# Reading the interface of a minibinder against an OmpA-like domain

The starting design is a helical minibinder of 87 residues, modelled against an OmpA-like domain-containing protein from Acetobacter.

Target sequence: MRRLVSVATLCLLSACASNGTGPGRQYVVFFSEGSSVLDEASLSVVTEVAEKARHYSGRTVVVEGYARQDGDLSTESLLAIRRAKAVSQQLVADGVSPKRIRETTRPPSNAQGIVGSRRVEIELLAQ

Starting binder: GKEELKKIAEKILEKFDDPEENPSRIALDIFVLLEILEQSNYLDLQLEVIDEVEEKVKKRGVSKGAKLQFKKNLKEARKKAEEKLKQ

Predicted complex (target, then binder):
């Protein structure tokens, strides 16, 4: 039972489960200081995520925006929102249904350093 | 200390050998580490880590987007480290 279920389930769920439960579910794109514009590198990563999301239909795509804890916190909070929106809009342009996308943000923070604070994290939730 | 950071660097670099670890996510860990090394003034270790990441990215067959993210940030980090070493 366990071994047969693992093999049979792995064959049926290999396209879904093994890719849906591992670290390959998380992606990160980075931004220049004060910017919410997707550069060539970020566009390429988002396109890769979109392909994964279309392949593993039914999964929620969480898009979480970040900004530095620097200067005006209201301005940085808006920047985190704009970054999440830029990524979400690109995912839609690349064929991901808007209904599958959940935008969220975190308060401005320097916990992940200067470069890391200028990011969007994208996660394909397991389900 | 420097020895602890060396151990942390080794653990992060090992993630390139795990096919389930997405390189764009590994990039976040690398960029945080490089900033810590710069701030601690461990510039020799920082440059060594940059070299090792470049080799791992080359060998792993990382996607175009992830390659570009590494290229951009590693170039900037190397430039800063080399400028500090001249001072």
């Amino acid at each position: 039972m366990r071994r047969l279920v693992s093999v049979a389930t792995l064959c049926l769920l290999s396209a879904c489960a093994s890719n849906g439960t591992g670290p390959g579910r998380q992606y990160v794109v980075f931004f220049s200081e004060g910017s919410s514009v997707l550069d060539e590198a970020s566009l390429s990563v988002v396109t890769e995520v979109a392909e994964k999301a279309r392949h593993y239909s039914g999964r929620t795509v969480v898009v979480e925006g970040y900004a530095r804890q620097d200067g005006d916190l209201s301005t940085e909070s808006l920047l985190a929102i704009r970054r999440a929106k830029a990524v979400s809009q690109q995912l839609v342009a690349d064929g991901v249904s808007p209904k599958r996308i959940r935008e969220t943000t975190r308060p401005p923070s320097n916990a992940q350093g200067i470069v890391g604070s200028r990011r969007v994290e994208i996660e394909l939730l397991a389900q | 200390g420097k020895e602890e950071l060396k151990k942390i660097a080794e653990k992060i670099l090992e993630k390139f050998d795990d096919p389930e670890e997405n390189p764009s996510r590994i990039a976040l860990d690398i960029f945080v580490l490089l900033e810590i090394l710069e701030q601690s003034n461990y510039l020799d270790l920082q440059l060594e880590v940059i070299d090792e990441v470049e080799e791992k990215v080359k060998k792993r067959g990382v996607s175009k987007g992830a390659k570009l993210q590494f290229k951009k940030n590693l170039k900037e980090a190397r430039k800063k480290a080399e400028e500090k070493l001249k001072q």

The binder's second helix lies across the target strand carrying V28 and F30 and reaches the target segment from Q112 to V115. Its fourth helix meets the same strand and the target helix bearing E40, A41 and S44, while a binder loop rests beside target P23, G24 and Y27.

All structures and outcomes here are computed, with each effect drawn from a comparison of predicted interfaces and none measured. Every design is made from, and compared with, the best one so far, called the current lead.

## L28->T

Binder L28, on the second helix, rests against target F30 and R119. Is L28->T likely to hurt the interaction?

Prediction: Yes, it likely hurts a great deal.

No reliable placement emerges for this design. Threonine is shorter and more polar than leucine, so it probably covers the target's aromatic ring poorly.

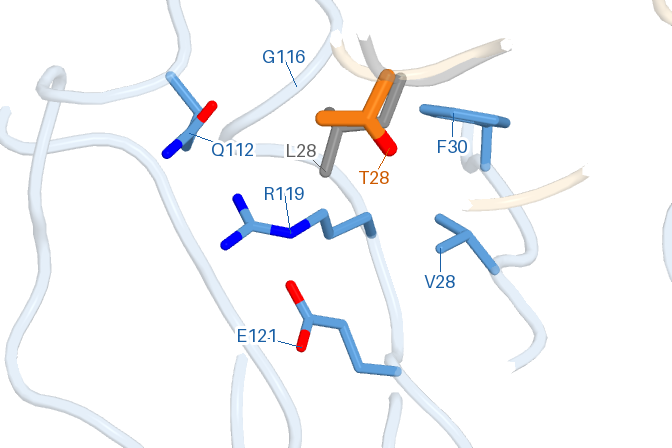
L28->T overlaid on the earlier pose near target F30 and R119, with the old side chain gray, the new one orange and target residues blue. The close-ups each come from a single predicted structure, whose polar contacts are dashed; the text goes by what most predictions agree on, which may be fewer bonds.

## E35->I and Q69->H

Binder E35 touches target G113 and I114 and hydrogen-bonds to the backbone of I114 and V115. Binder Q69 bonds to the backbone of target V28 and touches F30. Should a design with E35->I and Q69->H bind worse than the current lead?

Prediction: Yes, it is expected to bind far worse.

Its position on the target is uncertain. Isoleucine cannot make glutamate's hydrogen bonds, a plausible cost, but the histidine may share the blame.

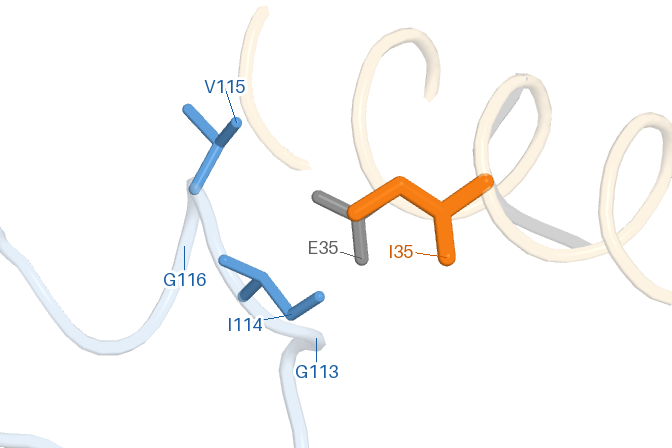
E35->I overlaid on the earlier pose, beside target G113 through G116.

## S24->M

Binder S24, on the second helix, hydrogen-bonds to the backbone of target V28. How does a design with S24->M compare with the current lead?

Prediction: It probably underperforms by a wide margin.

The binder has no dependable pose. Methionine lacks the hydroxyl and may be too long for a spot so near the target's backbone.

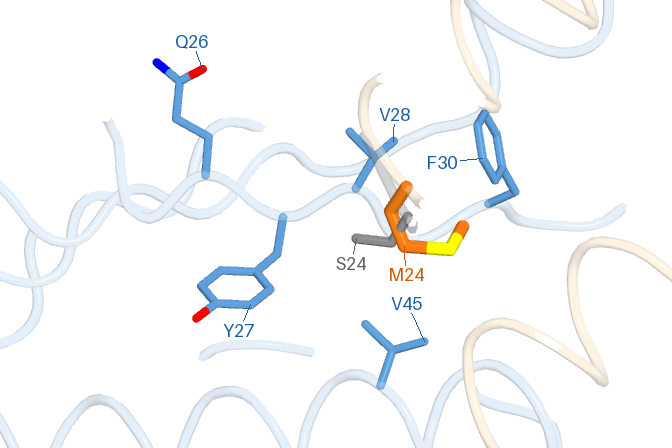
S24->M beside target Y27, V28, F30 and V45.

## S24->V

Valine is a more compact replacement for the serine that bonds to target V28. Is S24->V likely to harm the interaction?

Prediction: Yes, it likely does.

Again the placement is unreliable. Valine's side chain cannot hydrogen-bond, which suggests that small size alone is not enough here.

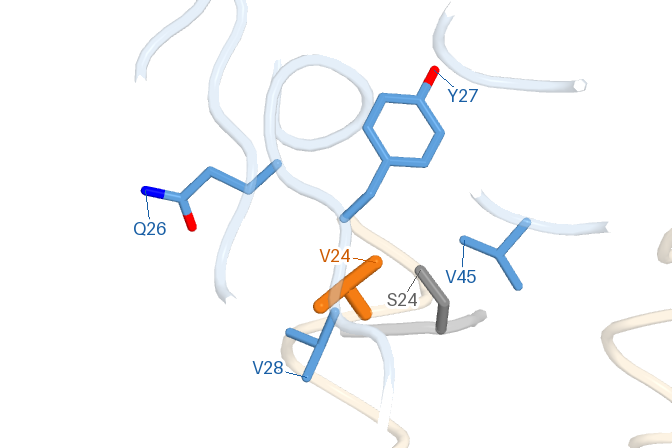
S24->V overlaid on the earlier pose, near target V28 and V45.

## S24->T

Threonine has valine's branched shape and a hydroxyl like the one binder S24 offers target V28. Should S24->T bind worse than the current lead?

Prediction: No, it should bind better, and it becomes the current lead.

Binder T24 keeps the backbone bond and nestles against target V28 and V45, while binder R25 gains a salt bridge to target E121. The extra methyl group seems to add hydrophobic contact without sacrificing the polar anchor.

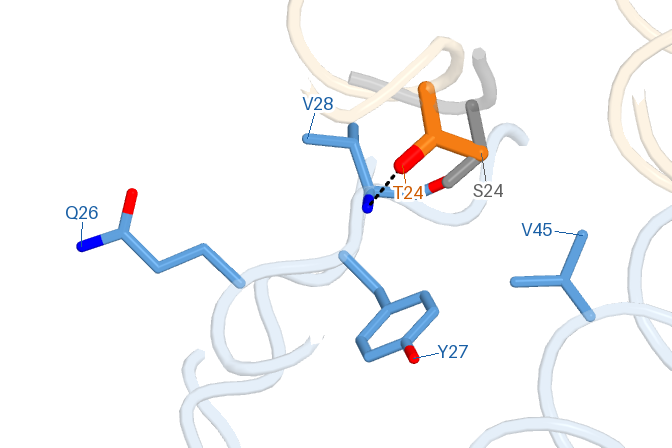
S24->T with target Q26, Y27, V28 and V45.

## L28->Y

Binder L28 still lies against target F30 and R119. How does the larger, aromatic side chain of L28->Y fare?

Prediction: It probably falls short of the current lead.

Tyrosine keeps those partners and also reaches target V28, Q112 and G116. The wider contact does not explain the decline, though a rigid ring may fit less comfortably than leucine.

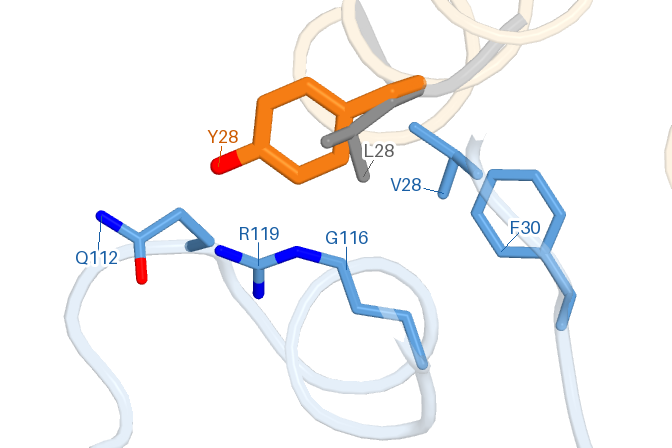
L28->Y near target F30, Q112 and R119, with the old binder overlaid on the new pose.

## F16->L

Binder F16, in the first helix, has no lasting contact with the target. Is F16->L likely to hurt?

Prediction: No, it should actually help, and it is carried forward.

Leucine makes no steady contact either. Elsewhere, binder L28 now touches target Q112, and binder R25 loses its salt bridge. Any benefit is presumably indirect, perhaps through how the helices settle together.

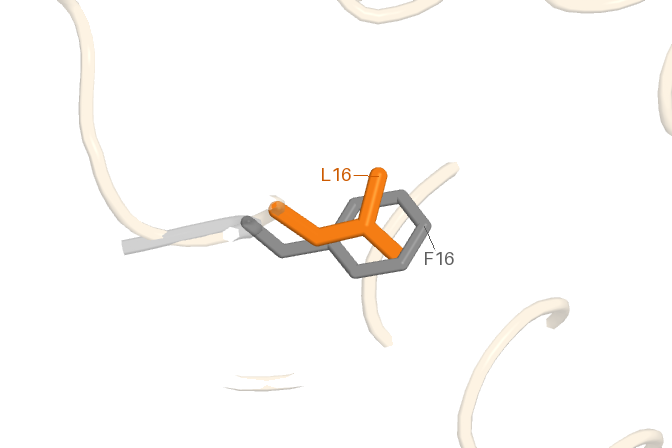
F16->L, with no target residue near enough to draw.

## N41->G

Binder N41 sits in a loop and does not engage the target. Should N41->G bind worse than the current lead?

Prediction: No, it is expected to bind better, so the substitution stays.

Glycine adds no contact, and binder L28 lets go of target Q112. The interface offers no explanation, although glycine may ease the turn between helices.

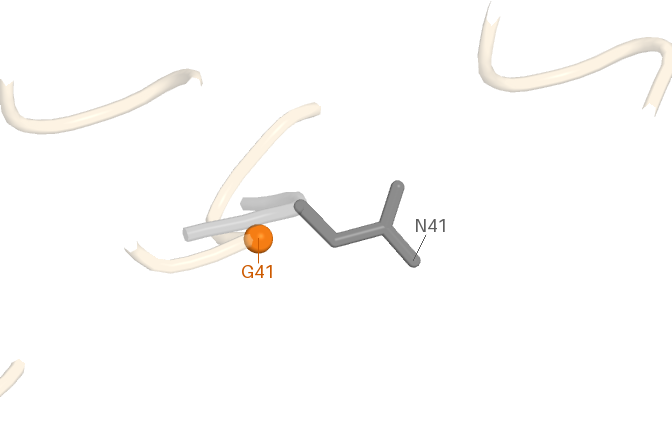
N41->G, with no target residue in drawing range.

## I36->K

Binder I36 belongs to the second helix but has no steady target partner. How does I36->K measure up?

Prediction: It probably outperforms the current lead, and takes its place.

Lysine finds no partner either, so the contacts leave this gain unexplained. A charged side chain may simply suit the position if it faces solvent.

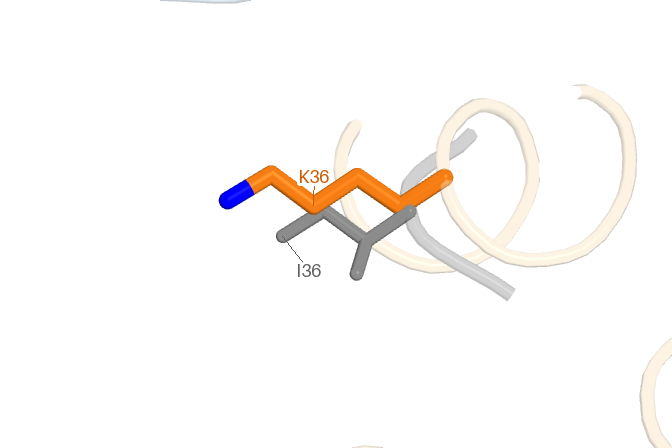
I36->K, with no target residue close enough to show.

## L28->D

Now the binder leucine against target F30 and R119 gives way to an acid. Is L28->D likely to hurt the interaction?

Prediction: Yes, probably severely.

A nearby arginine might suggest a salt bridge, but no trustworthy pose appears. The ring of target F30 and the hydrocarbon stem of R119 probably form a greasy surface that suits a short, charged group badly.

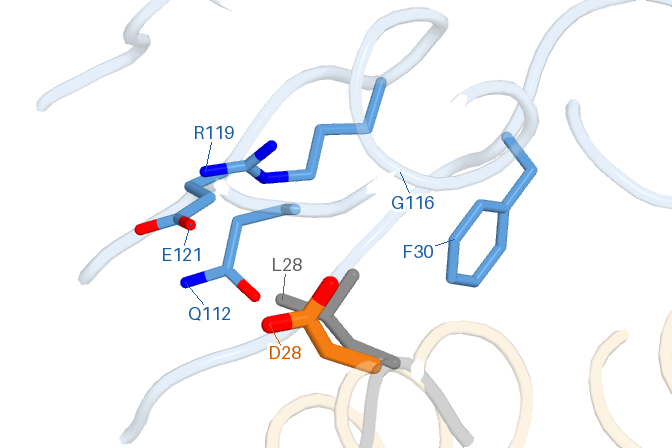
L28->D overlaid on the earlier pose, near target F30, R119 and E121.

## Q46->L and Q69->Y

Binder Q46, in the third helix, has no steady target contact. Binder Q69, in the fourth, now bonds to the backbone of target V28 and F30 and leans on F30. Should Q46->L with Q69->Y bind worse than the current lead?

Prediction: No, the pair should bind better, and both are kept.

Binder Y69 lies among target V29, F30, A41 and V45, hydrogen-bonding to S42 and the F30 backbone, while binder L46 stays unengaged. Binder E20 regains a backbone bond with target G24, but binder F31 and K72 lose their respective links to target V115 and S32. Tyrosine plausibly fills the groove between strand and helix, though neither substitution is tested alone.

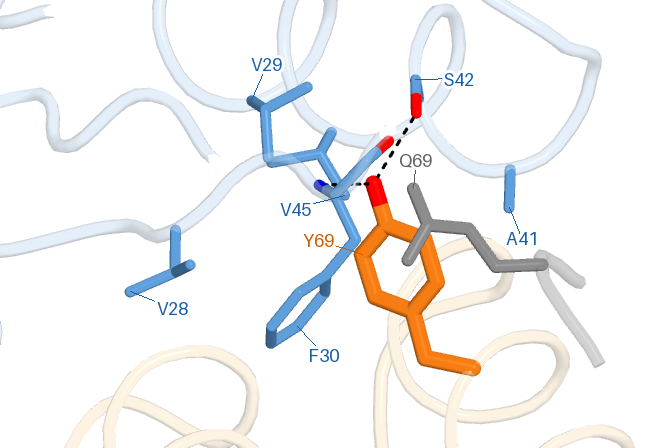
Q69->Y among target V29, F30, A41, S42 and V45.

## E20->S and L28->Q

Binder E20 touches target P23 and pairs backbone to backbone with G24. Binder L28 now contacts target V28, F30 and R119. How does E20->S with L28->Q compare?

Prediction: It probably trails the current lead by a long way.

The pose is too uncertain to read. A polar residue at binder position 28 fits the earlier losses there, but the loop substitution could contribute.

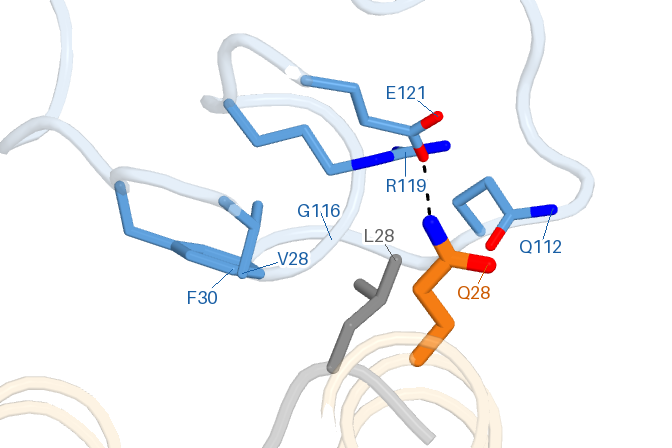
L28->Q near target V28, F30 and R119.

## E20->W and T24->G

Binder E20 lies by target P23 and G24, while binder T24 bonds to target V28 and touches V45. Are E20->W and T24->G together likely to hurt?

Prediction: Yes, the expected harm is large.

Tryptophan only grazes target G22, and glycine hardly reaches V28, although binder N22 gains a bond to the backbone of target Q26. Losing the threonine anchor is a likely cause, but it cannot be separated from the loop change.

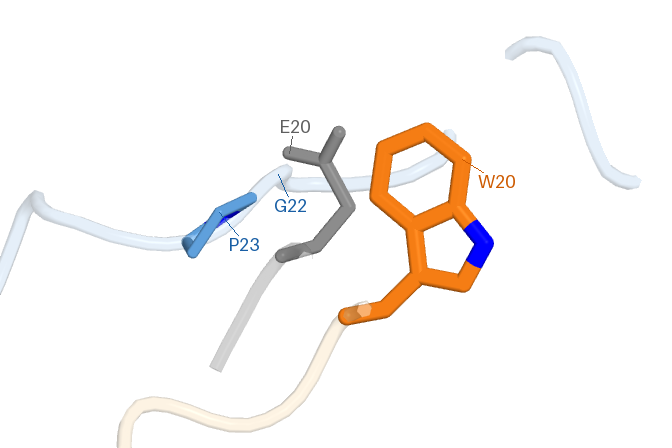
E20->W beside target G22 and P23.

## N22->Y and K72->T

Binder N22, in the loop, sits against target G24, Q26 and Y27, and binder K72 just brushes target S32. Should N22->Y with K72->T bind worse than the current lead?

Prediction: Yes, it should bind far worse.

Tyrosine instead touches and hydrogen-bonds to target R25, and threonine skims target A41. The binder's own R25 gains a bond to target Q26, but binder E20 loses its contacts and binder T24 its packing against target V28. The bulky ring may displace the loop, though either substitution could be responsible.

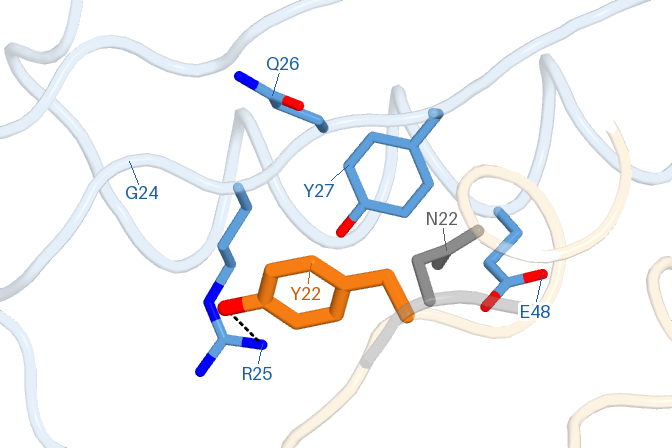
N22->Y with target G24, R25, Q26 and Y27.

## L28->H

Binder L28 covers target V28, F30 and R119. How does L28->H stand against the current lead?

Prediction: It probably underperforms.

Histidine retains those neighbors and hydrogen-bonds to target Q112 and the G116 backbone. As with tyrosine, added contacts bring no gain, perhaps because they do not repay the burial of polar atoms.

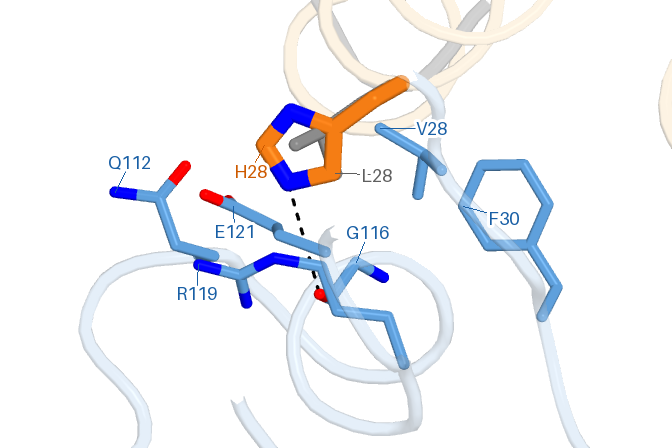
L28->H among target V28, F30, Q112, G116 and R119.

## T24->N

Binder T24 bonds to the backbone of target V28 and fits against V28 and V45. Is T24->N likely to hurt?

Prediction: No, the interaction probably stays about the same, and threonine remains.

Asparagine preserves the bond and contact with target V28 but leaves V45. Binder N22 trades target Y27 for a bond to Q26, binder E20 loses its backbone bond, and binder K64 reaches target S44. A compact hydrogen-bonding side chain appears to be what matters.

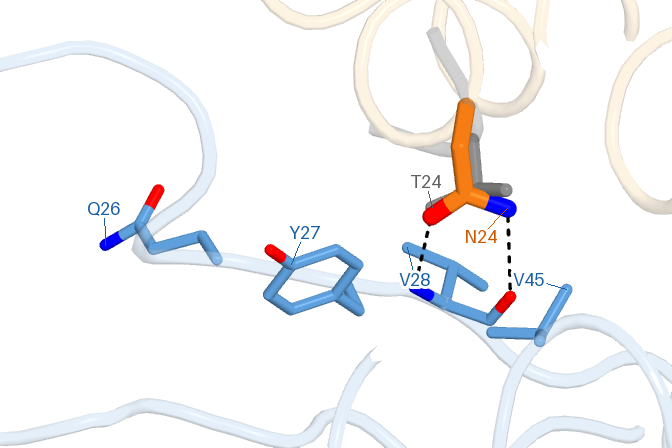
T24->N with target Q26, Y27, V28 and V45.

## E52->K

Binder E52, in the third helix, holds no steady contact with the target. Should the charge reversal E52->K bind worse?

Prediction: No, it should bind about as well as the current lead, and it is not adopted.

Lysine is equally unengaged, so the sign of this charge seems to matter little.

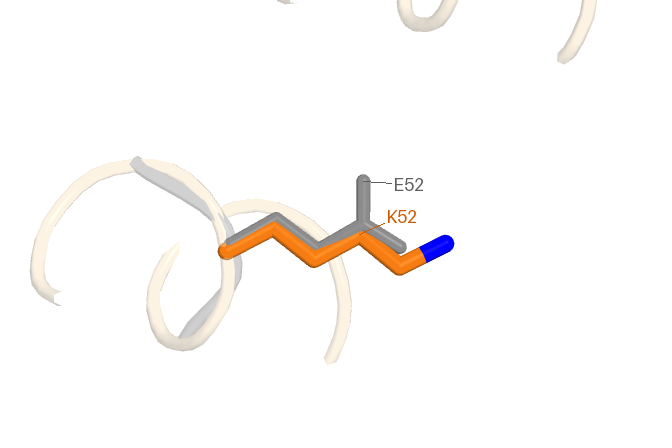
E52->K, with no target residue near enough to appear.

## F31->N and E35->Q

Binder F31 rests on target F30, and binder E35 holds the backbone of target I114 and V115. How does F31->N with E35->Q compare?

Prediction: It probably falls far below the current lead.

Asparagine scarcely meets target F30 and V115. Glutamine still touches target G113 and bonds to I114, but loses the V115 bond. Binder A27 and L28 pick up contacts, while binder E20 slips off target P23. Lost aromatic packing and a poorer backbone grip may both contribute.

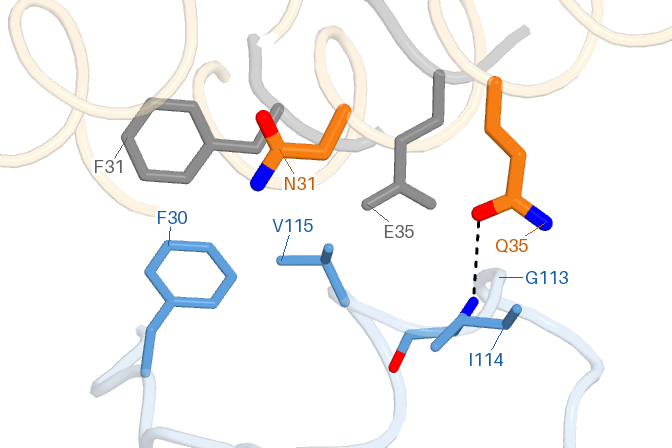
F31->N and E35->Q beside target F30, G113, I114 and V115.

## T24->Y

Binder T24 offers its hydroxyl to the backbone of target V28, and tyrosine also carries a hydroxyl. Is T24->Y likely to hurt?

Prediction: Yes, it likely hurts greatly.

The ring lies against target Y27, V28 and V45, and its hydroxyl bonds to E48 instead. Binder E20 loses its contacts and binder N22 shifts from target Y27 to a bond with Q26, while binder K72 gains a salt bridge to target D39. Tyrosine seems too long to serve as the backbone anchor.

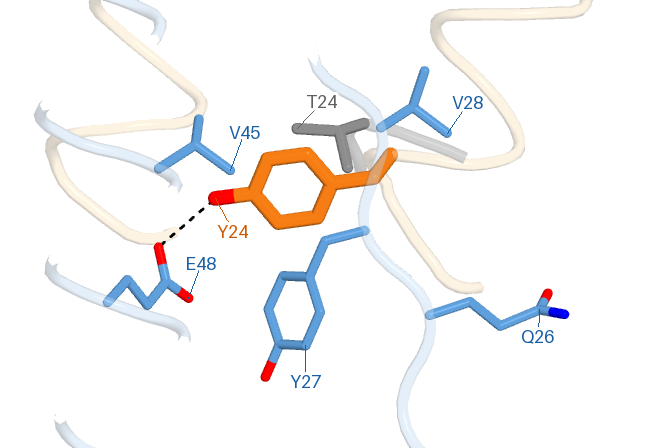
T24->Y near target Y27, V28, V45 and E48.

## What this target wants from a binder

The best design overall carries F16->L, S24->T, I36->K, N41->G, Q46->L and Q69->Y. It is predicted to bind far better than the starting design, and its interface is modelled with confidence.

Final binder: GKEELKKIAEKILEKLDDPEENPTRIALDIFVLLEKLEQSGYLDLLLEVIDEVEEKVKKRGVSKGAKLYFKKNLKEARKKAEEKLKQ

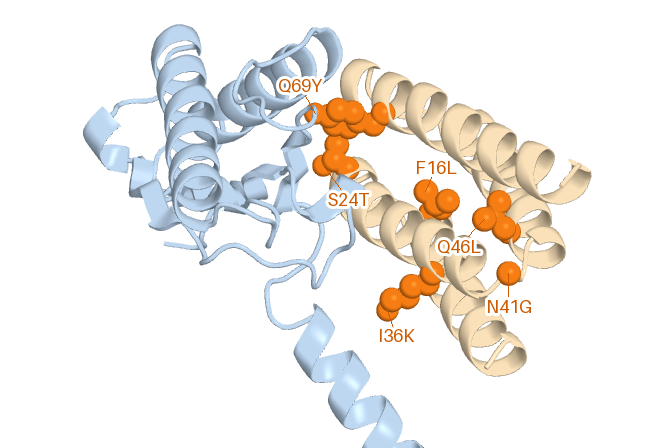
The final complex, with the target pale blue, the binder pale orange and side chains that differ from the start as orange spheres.

The predictions favor a compact side chain at binder position 24 that hydrogen-bonds to the backbone of target V28. Threonine and asparagine do about equally well, serine trails threonine, and nonpolar or bulky residues fare worse. At binder position 28, leucine against target F30 and R119 beats every polar, charged or aromatic replacement tried, even those that touch more of the target.

With less certainty, because the evidence comes from paired substitutions, the predictions favor binder Y69 between the target's strand and helix, binder F31 against target F30, and binder E35 on the backbone of target I114 and V115. On the same footing, they discourage large rings at binder loop positions 20 and 22.

Substitutions away from the interface can also help, for reasons the contacts do not reveal. At the interface itself, the favored binder meets the target's exposed backbone with well-placed polar groups and keeps the surface around target F30 under close-fitting hydrophobic cover.